Biochemist: How does a binder grip a surface that mixes acidic side chains with exposed hydrophobic ones? That is the problem at this site on a YopX protein domain-containing protein from Aliiroseovarius.

The target: MQVSLSKIINSSTFECSLGSFSAQLIGAKSYNVGDFFELDTTEVFERDLNLFQSVDEPGIIWDGERNWLTGILENILDRDTAILRIHDSQLLFEYSGSLVGFKDLPVSLMAMRLQLFPIEY

The starting nanobody, numbered sequentially: QVQLVESGGGLVQPGGSLRLSCAASGSSFSQYAMGWYRQAPGEQRESVASMRRNGRTKYADSVKGRFTISRDNAKNTVALQMNSLKPEDTAVYYCHAIVSEGNRLESYWGQGTQVTVSS

Modelled complex:
Amino acid sequence: MQVSLSKIINSSTFECSLGSFSAQLIGAKSYNVGDFFELDTTEVFERDLNLFQSVDEPGIIWDGERNWLTGILENILDRDTAILRIHDSQLLFEYSGSLVGFKDLPVSLMAMRLQLFPIEY
Amino acid sequence: QVQLVESGGGLVQPGGSLRLSCAASGSSFSQYAMGWYRQAPGEQRESVASMRRNGRTKYADSVKGRFTISRDNAKNTVALQMNSLKPEDTAVYYCHAIVSEGNRLESYWGQGTQVTVSS
């Protein structure tokens, strides 16, 4: 998922148009407000994926310990790999269980750590 | 736009090895995942192996322990080392990439390379 940083709070905490998040910056030595990055996540375990009846506020919330990513679940590859749609943005993630039957459902996923990668030219 | 170019296919005896390579190129290049699919005649295309940008790998159960996916970030390539090949591995192998283009993920496919395992 490509994001532009709207605010740099500290060395590991940022804002974009989707909300606030905590991430590890990979391979970049300097960054500024307005810079673009690839936002990525680690594997999602069964307890870290929550289904909801509806999505009132899609986005990213950093609660001081965890990142919560809320949107609509999509599936493009196989039974355990899906895309989370957050507004017009898409995040690829892998799930330790099966995603069969969850397509097009509203979800929130928890990530202890996100990763930011530089955009390659 | 991203272009994917496969190489390394061919004819090999059962128990043999092949190494497939896929190079990705284009004006905007932010790989989210790269990998390999295969399709045998009369069958649906199936996932074989994939690697995410963070180095995480996944394999089809039928190839675990025999196939190894690897990536060279300096050359923007992904490779599939195929060992202990069996006749059922005979298929067209497709390079696949998921690329971030702005706020969207886009899927790109290579033209495919034939792998034939027969005595």

Structural biologist: Every structure and outcome here comes from prediction, and no binding is measured. Each mutant is compared with the parent, the best design so far.

Biochemist: Take the binder's Y to R at position 32 and R to E at 53. Y32 hydrogen-bonds to the target's M1 and L39 backbone and packs against D40 and L92; R53 lies against target E38 and F117. Which way does binding move?

Structural biologist: Downward, as predicted, with no reliable pose. A new carboxylate near target E38 may be repelled, though either change could be responsible.

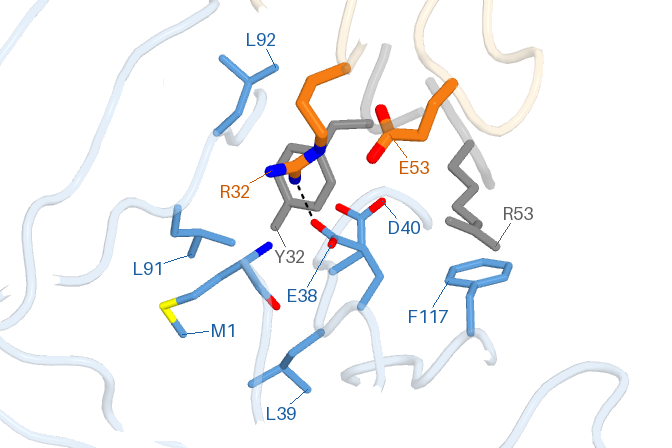
Changes at 32 and 53 near target E38, L92 and F117, with old side chains gray, new ones orange and target residues blue. Here and below, any dashes link polar atoms that lie close in one sampled model; the text counts only contacts that most of the models share.

Biochemist: Is Y to L at position 32, alone, a downgrade?

Structural biologist: No, a predicted upgrade, and the new parent. L32 gives up those hydrogen bonds and packs against target E38 and L92. A compact hydrophobic group probably fits better.

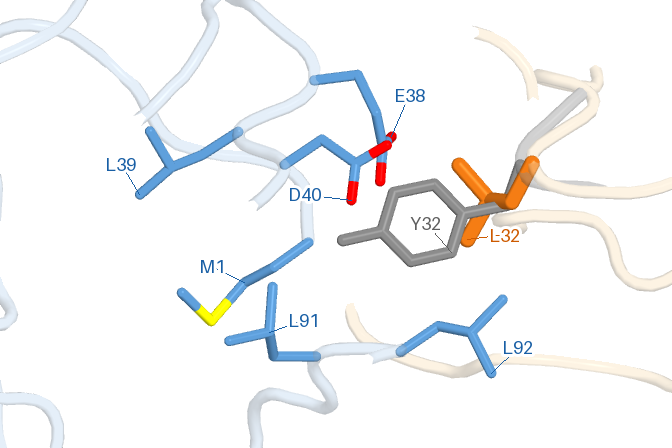
Y to L at 32, near target E38 and L92.

Biochemist: R53 now touches target F117, hydrogen-bonds to P118's backbone and pairs with E120. Does R to Y at position 53 improve binding?

Structural biologist: No, predicted binding declines, and the pose is uncertain. Tyrosine cannot keep the salt bridge, and its ring may fit poorly.

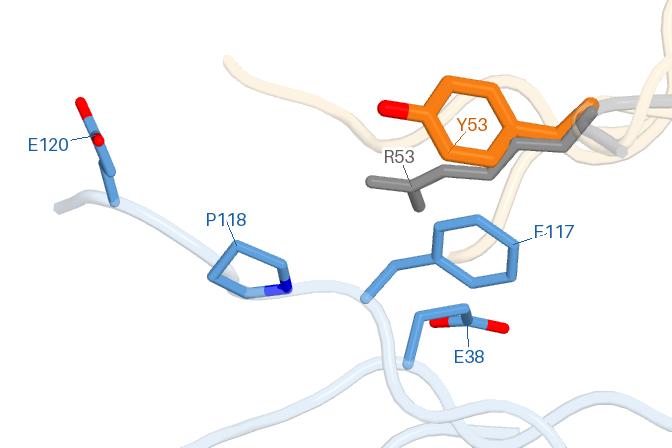
R to Y at 53, near target F117 and E120.

Biochemist: With R to S at position 53 and G to L at 102, where glycine grazes target Q2, do we lose affinity?

Structural biologist: Yes, predicted affinity falls sharply, with no dependable pose. Serine may be too short to cover target F117, or leucine may strain CDR3.

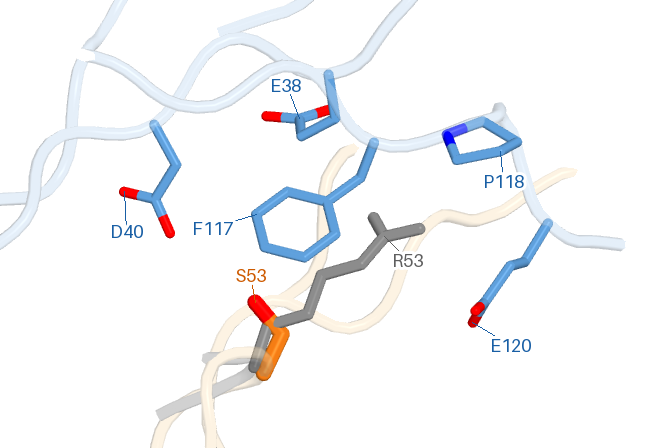
R to S at 53, overlaid on the parent's pose near target F117 and E120.

Biochemist: How do R to K at position 53 and F to Y at 29 affect the favourability of binding? F29 brushes target E120 and Y121.

Structural biologist: It is essentially unaffected in the model, so the parent stays. Y29 remains peripheral, and K53 still reaches target F117 and E120, apparently substituting for arginine.

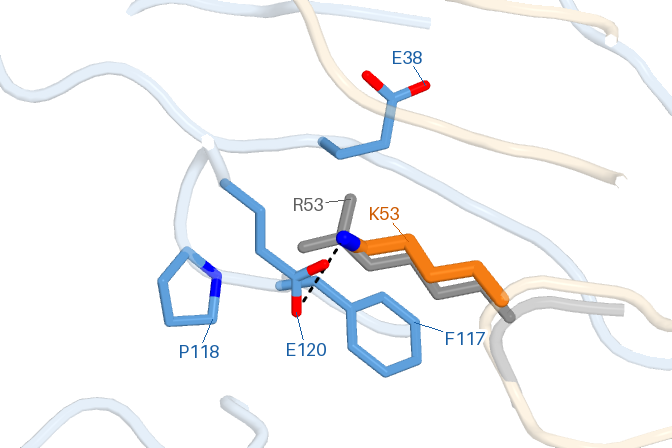
R to K at 53, near target F117 and E120.

Biochemist: S100 hydrogen-bonds to target E38. L105 packs against target I83, Q90 and L92, with a backbone hydrogen bond to Q90. Do S to H at position 100 and L to H at 105 improve or worsen binding?

Structural biologist: They worsen predicted binding greatly, leaving no trustworthy pose. Histidine could crowd the first site or be too polar for the second.

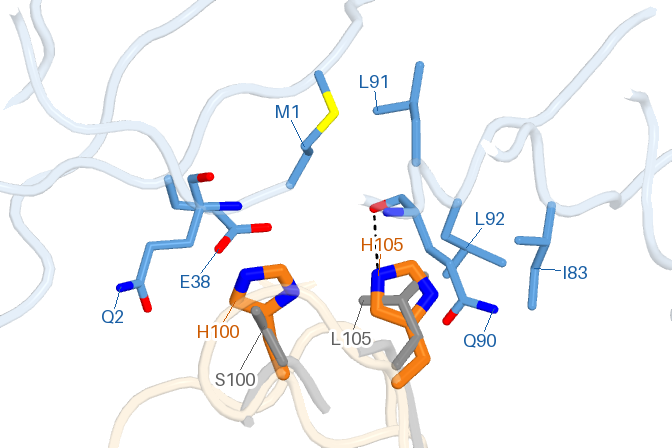
Histidines at 100 and 105, near target E38, I83 and L92.

Biochemist: Where do R to W at position 53 and K to F at 58 push binding? K58 pairs with target D80 and hydrogen-bonds to T81.

Structural biologist: Far downward, by prediction, and the placement is unreliable. Removing two positive charges facing an acidic surface is a plausible cause.

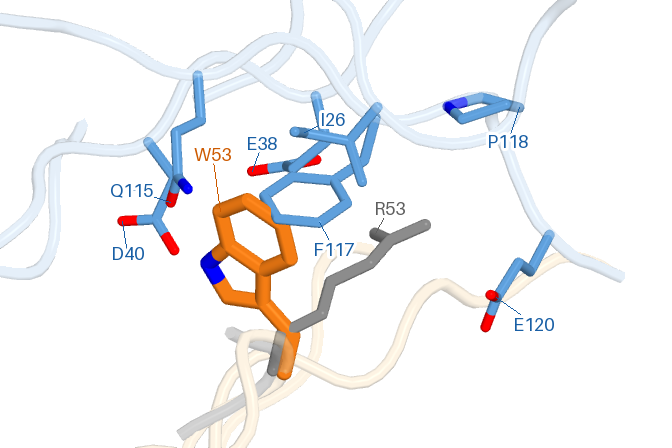
R to W at 53, overlaid on the parent's pose near target F117 and E120.

Biochemist: Are S to G at position 28 and R to L at 52 a downgrade? S28 skims target Y121; R52 forms salt bridges with target D40 and E94 and touches L92.

Structural biologist: Yes, a predicted downgrade, without a settled pose. I suspect the lost salt bridges, although glycine could also loosen CDR1.

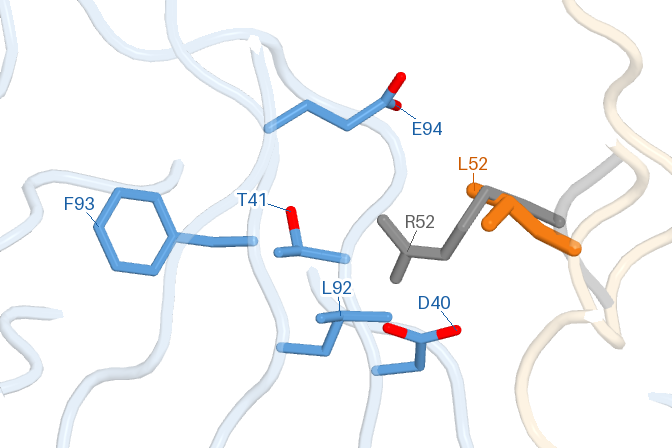
R to L at 52, near target D40 and E94.

Biochemist: N103 hydrogen-bonds to the backbone of target D88 and Q90, while R104 sits near the like-charged target R85. Do N to Y at position 103 and R to F at 104 improve binding?

Structural biologist: No, modelled binding declines. Y103 only grazes target D88 to Q90, and F104 skims Q90. Losing the hydrogen bonds probably outweighs any relief from repulsion.

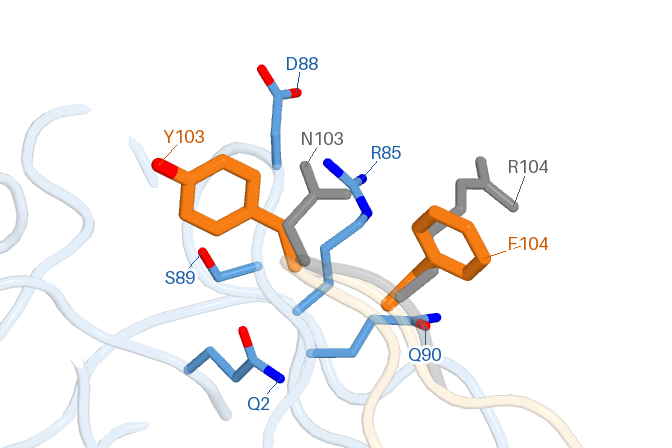
Aromatic changes at 103 and 104, near target R85, D88 and Q90.

Biochemist: S30 lightly touches target Q2, E38 and E120; E101 has no stable partner. With S to N at position 30 and E to R at 101, do we lose affinity?

Structural biologist: No, we are predicted to gain it, and this becomes the parent. N30 hydrogen-bonds to target E38 and the E120 backbone and touches I119. Binder Y37 gains a hydrogen bond to target D78. R101 finds no partner, but its charge may suit the acidic surface, so credit is uncertain.

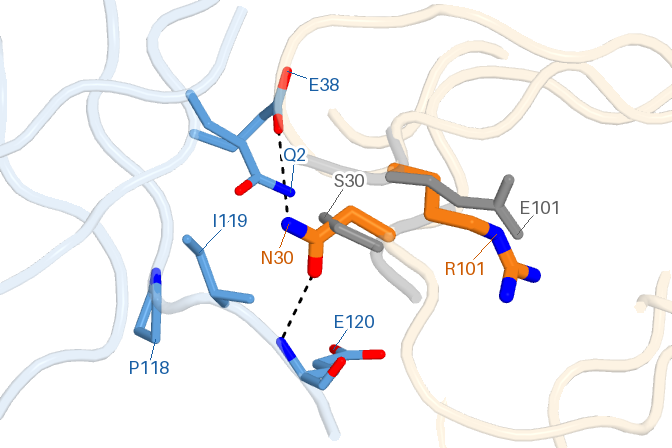
Changes at 30 and 101, with target E38, I119 and E120.

Biochemist: How is favourability affected by A to R at position 33 and R to L at 53? A33 makes no lasting contact; R53 still meets target F117, P118 and E120.

Structural biologist: It goes up in the prediction, and both changes carry forward. R33 pairs with target D78 and hydrogen-bonds to T81, while L53 packs against target E38 and F117. The new salt bridge and packing may together outweigh the lost pairing with E120.

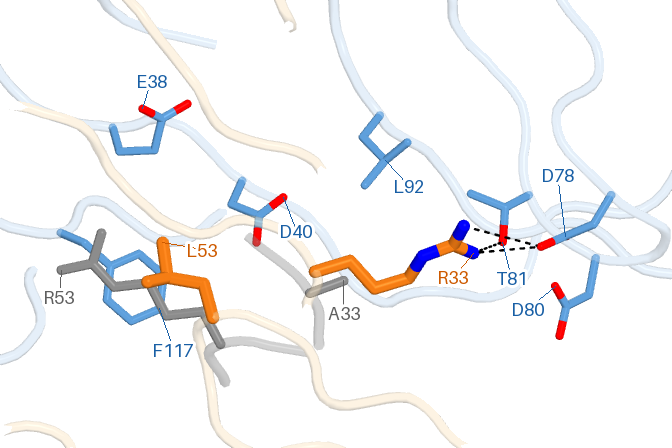
Changes at 33 and 53, near target D78, T81 and F117.

Biochemist: N30 now hydrogen-bonds to target E38. Do N to L at position 30 and L back to R at 53 improve or worsen binding?

Structural biologist: They worsen it, as modelled. L30 touches target E38 without hydrogen bonding, R53 finds no steady partner, and binder N103 loses target D88. Either change could be the cause.

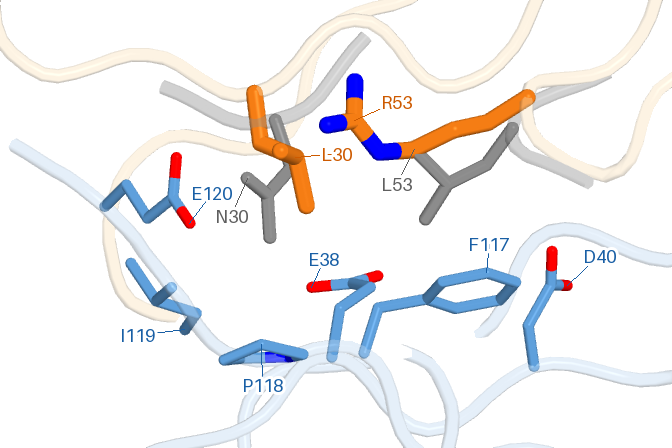
Changes at 30 and 53, near target E38 and F117.

Biochemist: Which way do S to N at position 28 and K to R at 58 push binding? S28 brushes target E120 and Y121; K58 pairs with target D80.

Structural biologist: Predicted binding stays put, as does the parent. N28 touches target Y121, and R58 keeps the D80 salt bridge while touching E94. Either positive side chain seems adequate.

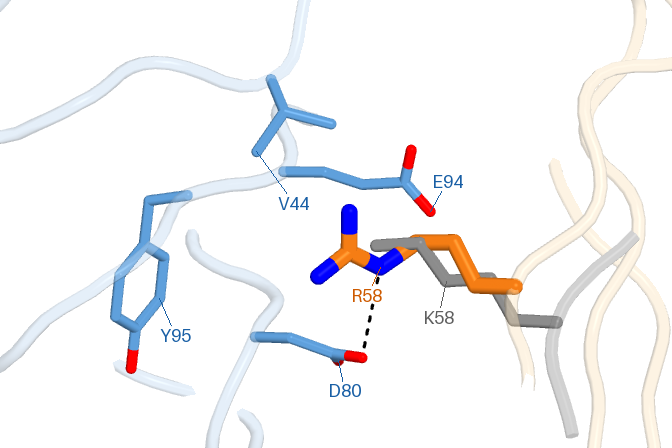
K to R at 58, near target D80 and E94.

Biochemist: Is K to R at position 58 a downgrade alongside S to Q at 107, where serine has no regular partner?

Structural biologist: No, the model suggests a lateral move. R58 pairs with target D80 and E94, and Q107 touches target L77, but binder N30 loses packing against target E38, perhaps offsetting those gains.

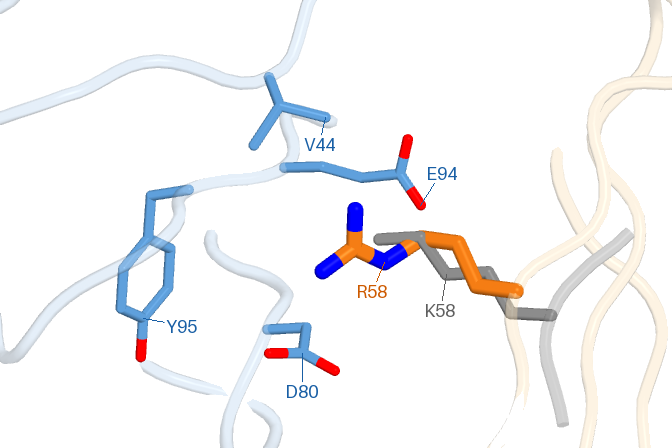
K to R at 58, beside target D80 and E94.

Biochemist: Does K to R at position 58 improve binding with Q to I at 31, where glutamine makes no consistent contact?

Structural biologist: No, predicted binding is on a par. I31 stays unengaged and R58 again pairs with target D80 and E94. The extra salt bridge apparently adds little.

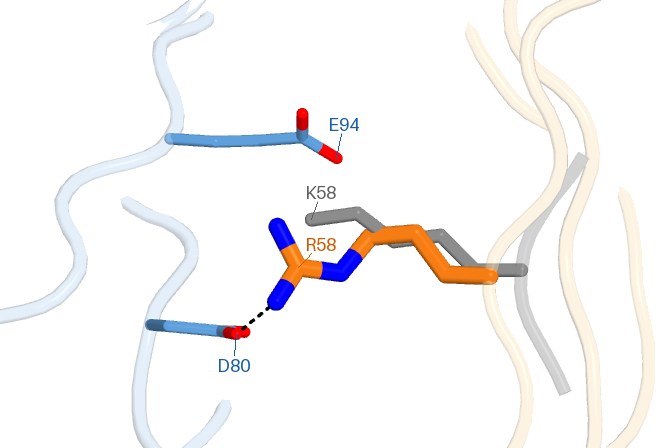
K to R at 58, with target D80 and E94.

Biochemist: With S to Y at position 28, by target Y121, and L to Y at 105, against target I83, Q90 and L92, do we lose affinity?

Structural biologist: Yes, predicted affinity falls steeply. Y28 packs against target Y121; Y105 keeps I83 and Q90 but loses L92. Since the histidine mutant also fared badly, position 105 may need an aliphatic side chain, though neither change there is isolated.

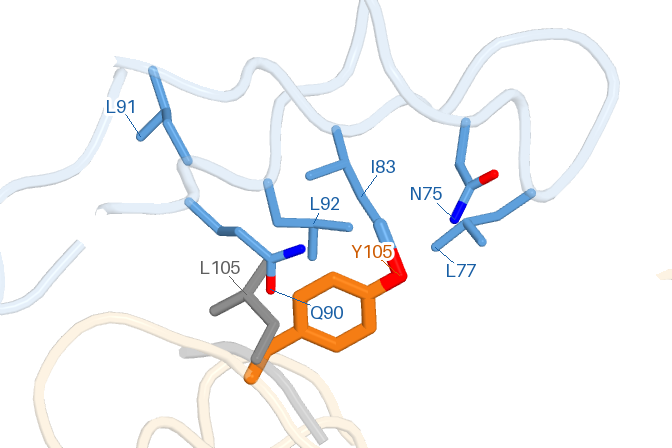
L to Y at 105, near target I83, Q90 and L92.

Biochemist: Which design is best overall?

Structural biologist: The one carrying N30, L32, R33, L53 and R101. It is predicted to bind far better than the start, with moderate confidence in its interface.

Its sequence: QVQLVESGGGLVQPGGSLRLSCAASGSSFNQLRMGWYRQAPGEQRESVASMRLNGRTKYADSVKGRFTISRDNAKNTVALQMNSLKPEDTAVYYCHAIVSRGNRLESYWGQGTQVTVSS

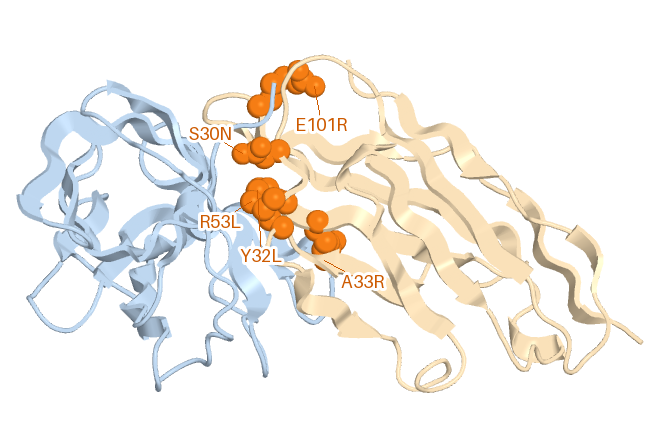
The final complex, target pale blue and binder pale orange, with changed side chains as orange spheres.

Biochemist: What does this target want?

Structural biologist: The predictions favor positive binder residues facing its acids: R33 at D78, R52 at D40 and E94, R56 at E94, and lysine or arginine at 58 by D80. They favor aliphatic packing, with binder L32, I98 and L105 on target L92, and L53 on target F117 when R33 is present. Small polar binder residues supply hydrogen bonds: N30 and S100 to target E38, and N103 to the target backbone at D88 and Q90.

They disfavor aromatics at binder positions 53, 103 and 105, and removing the charge at 52 or 58, although most of that evidence comes from paired changes.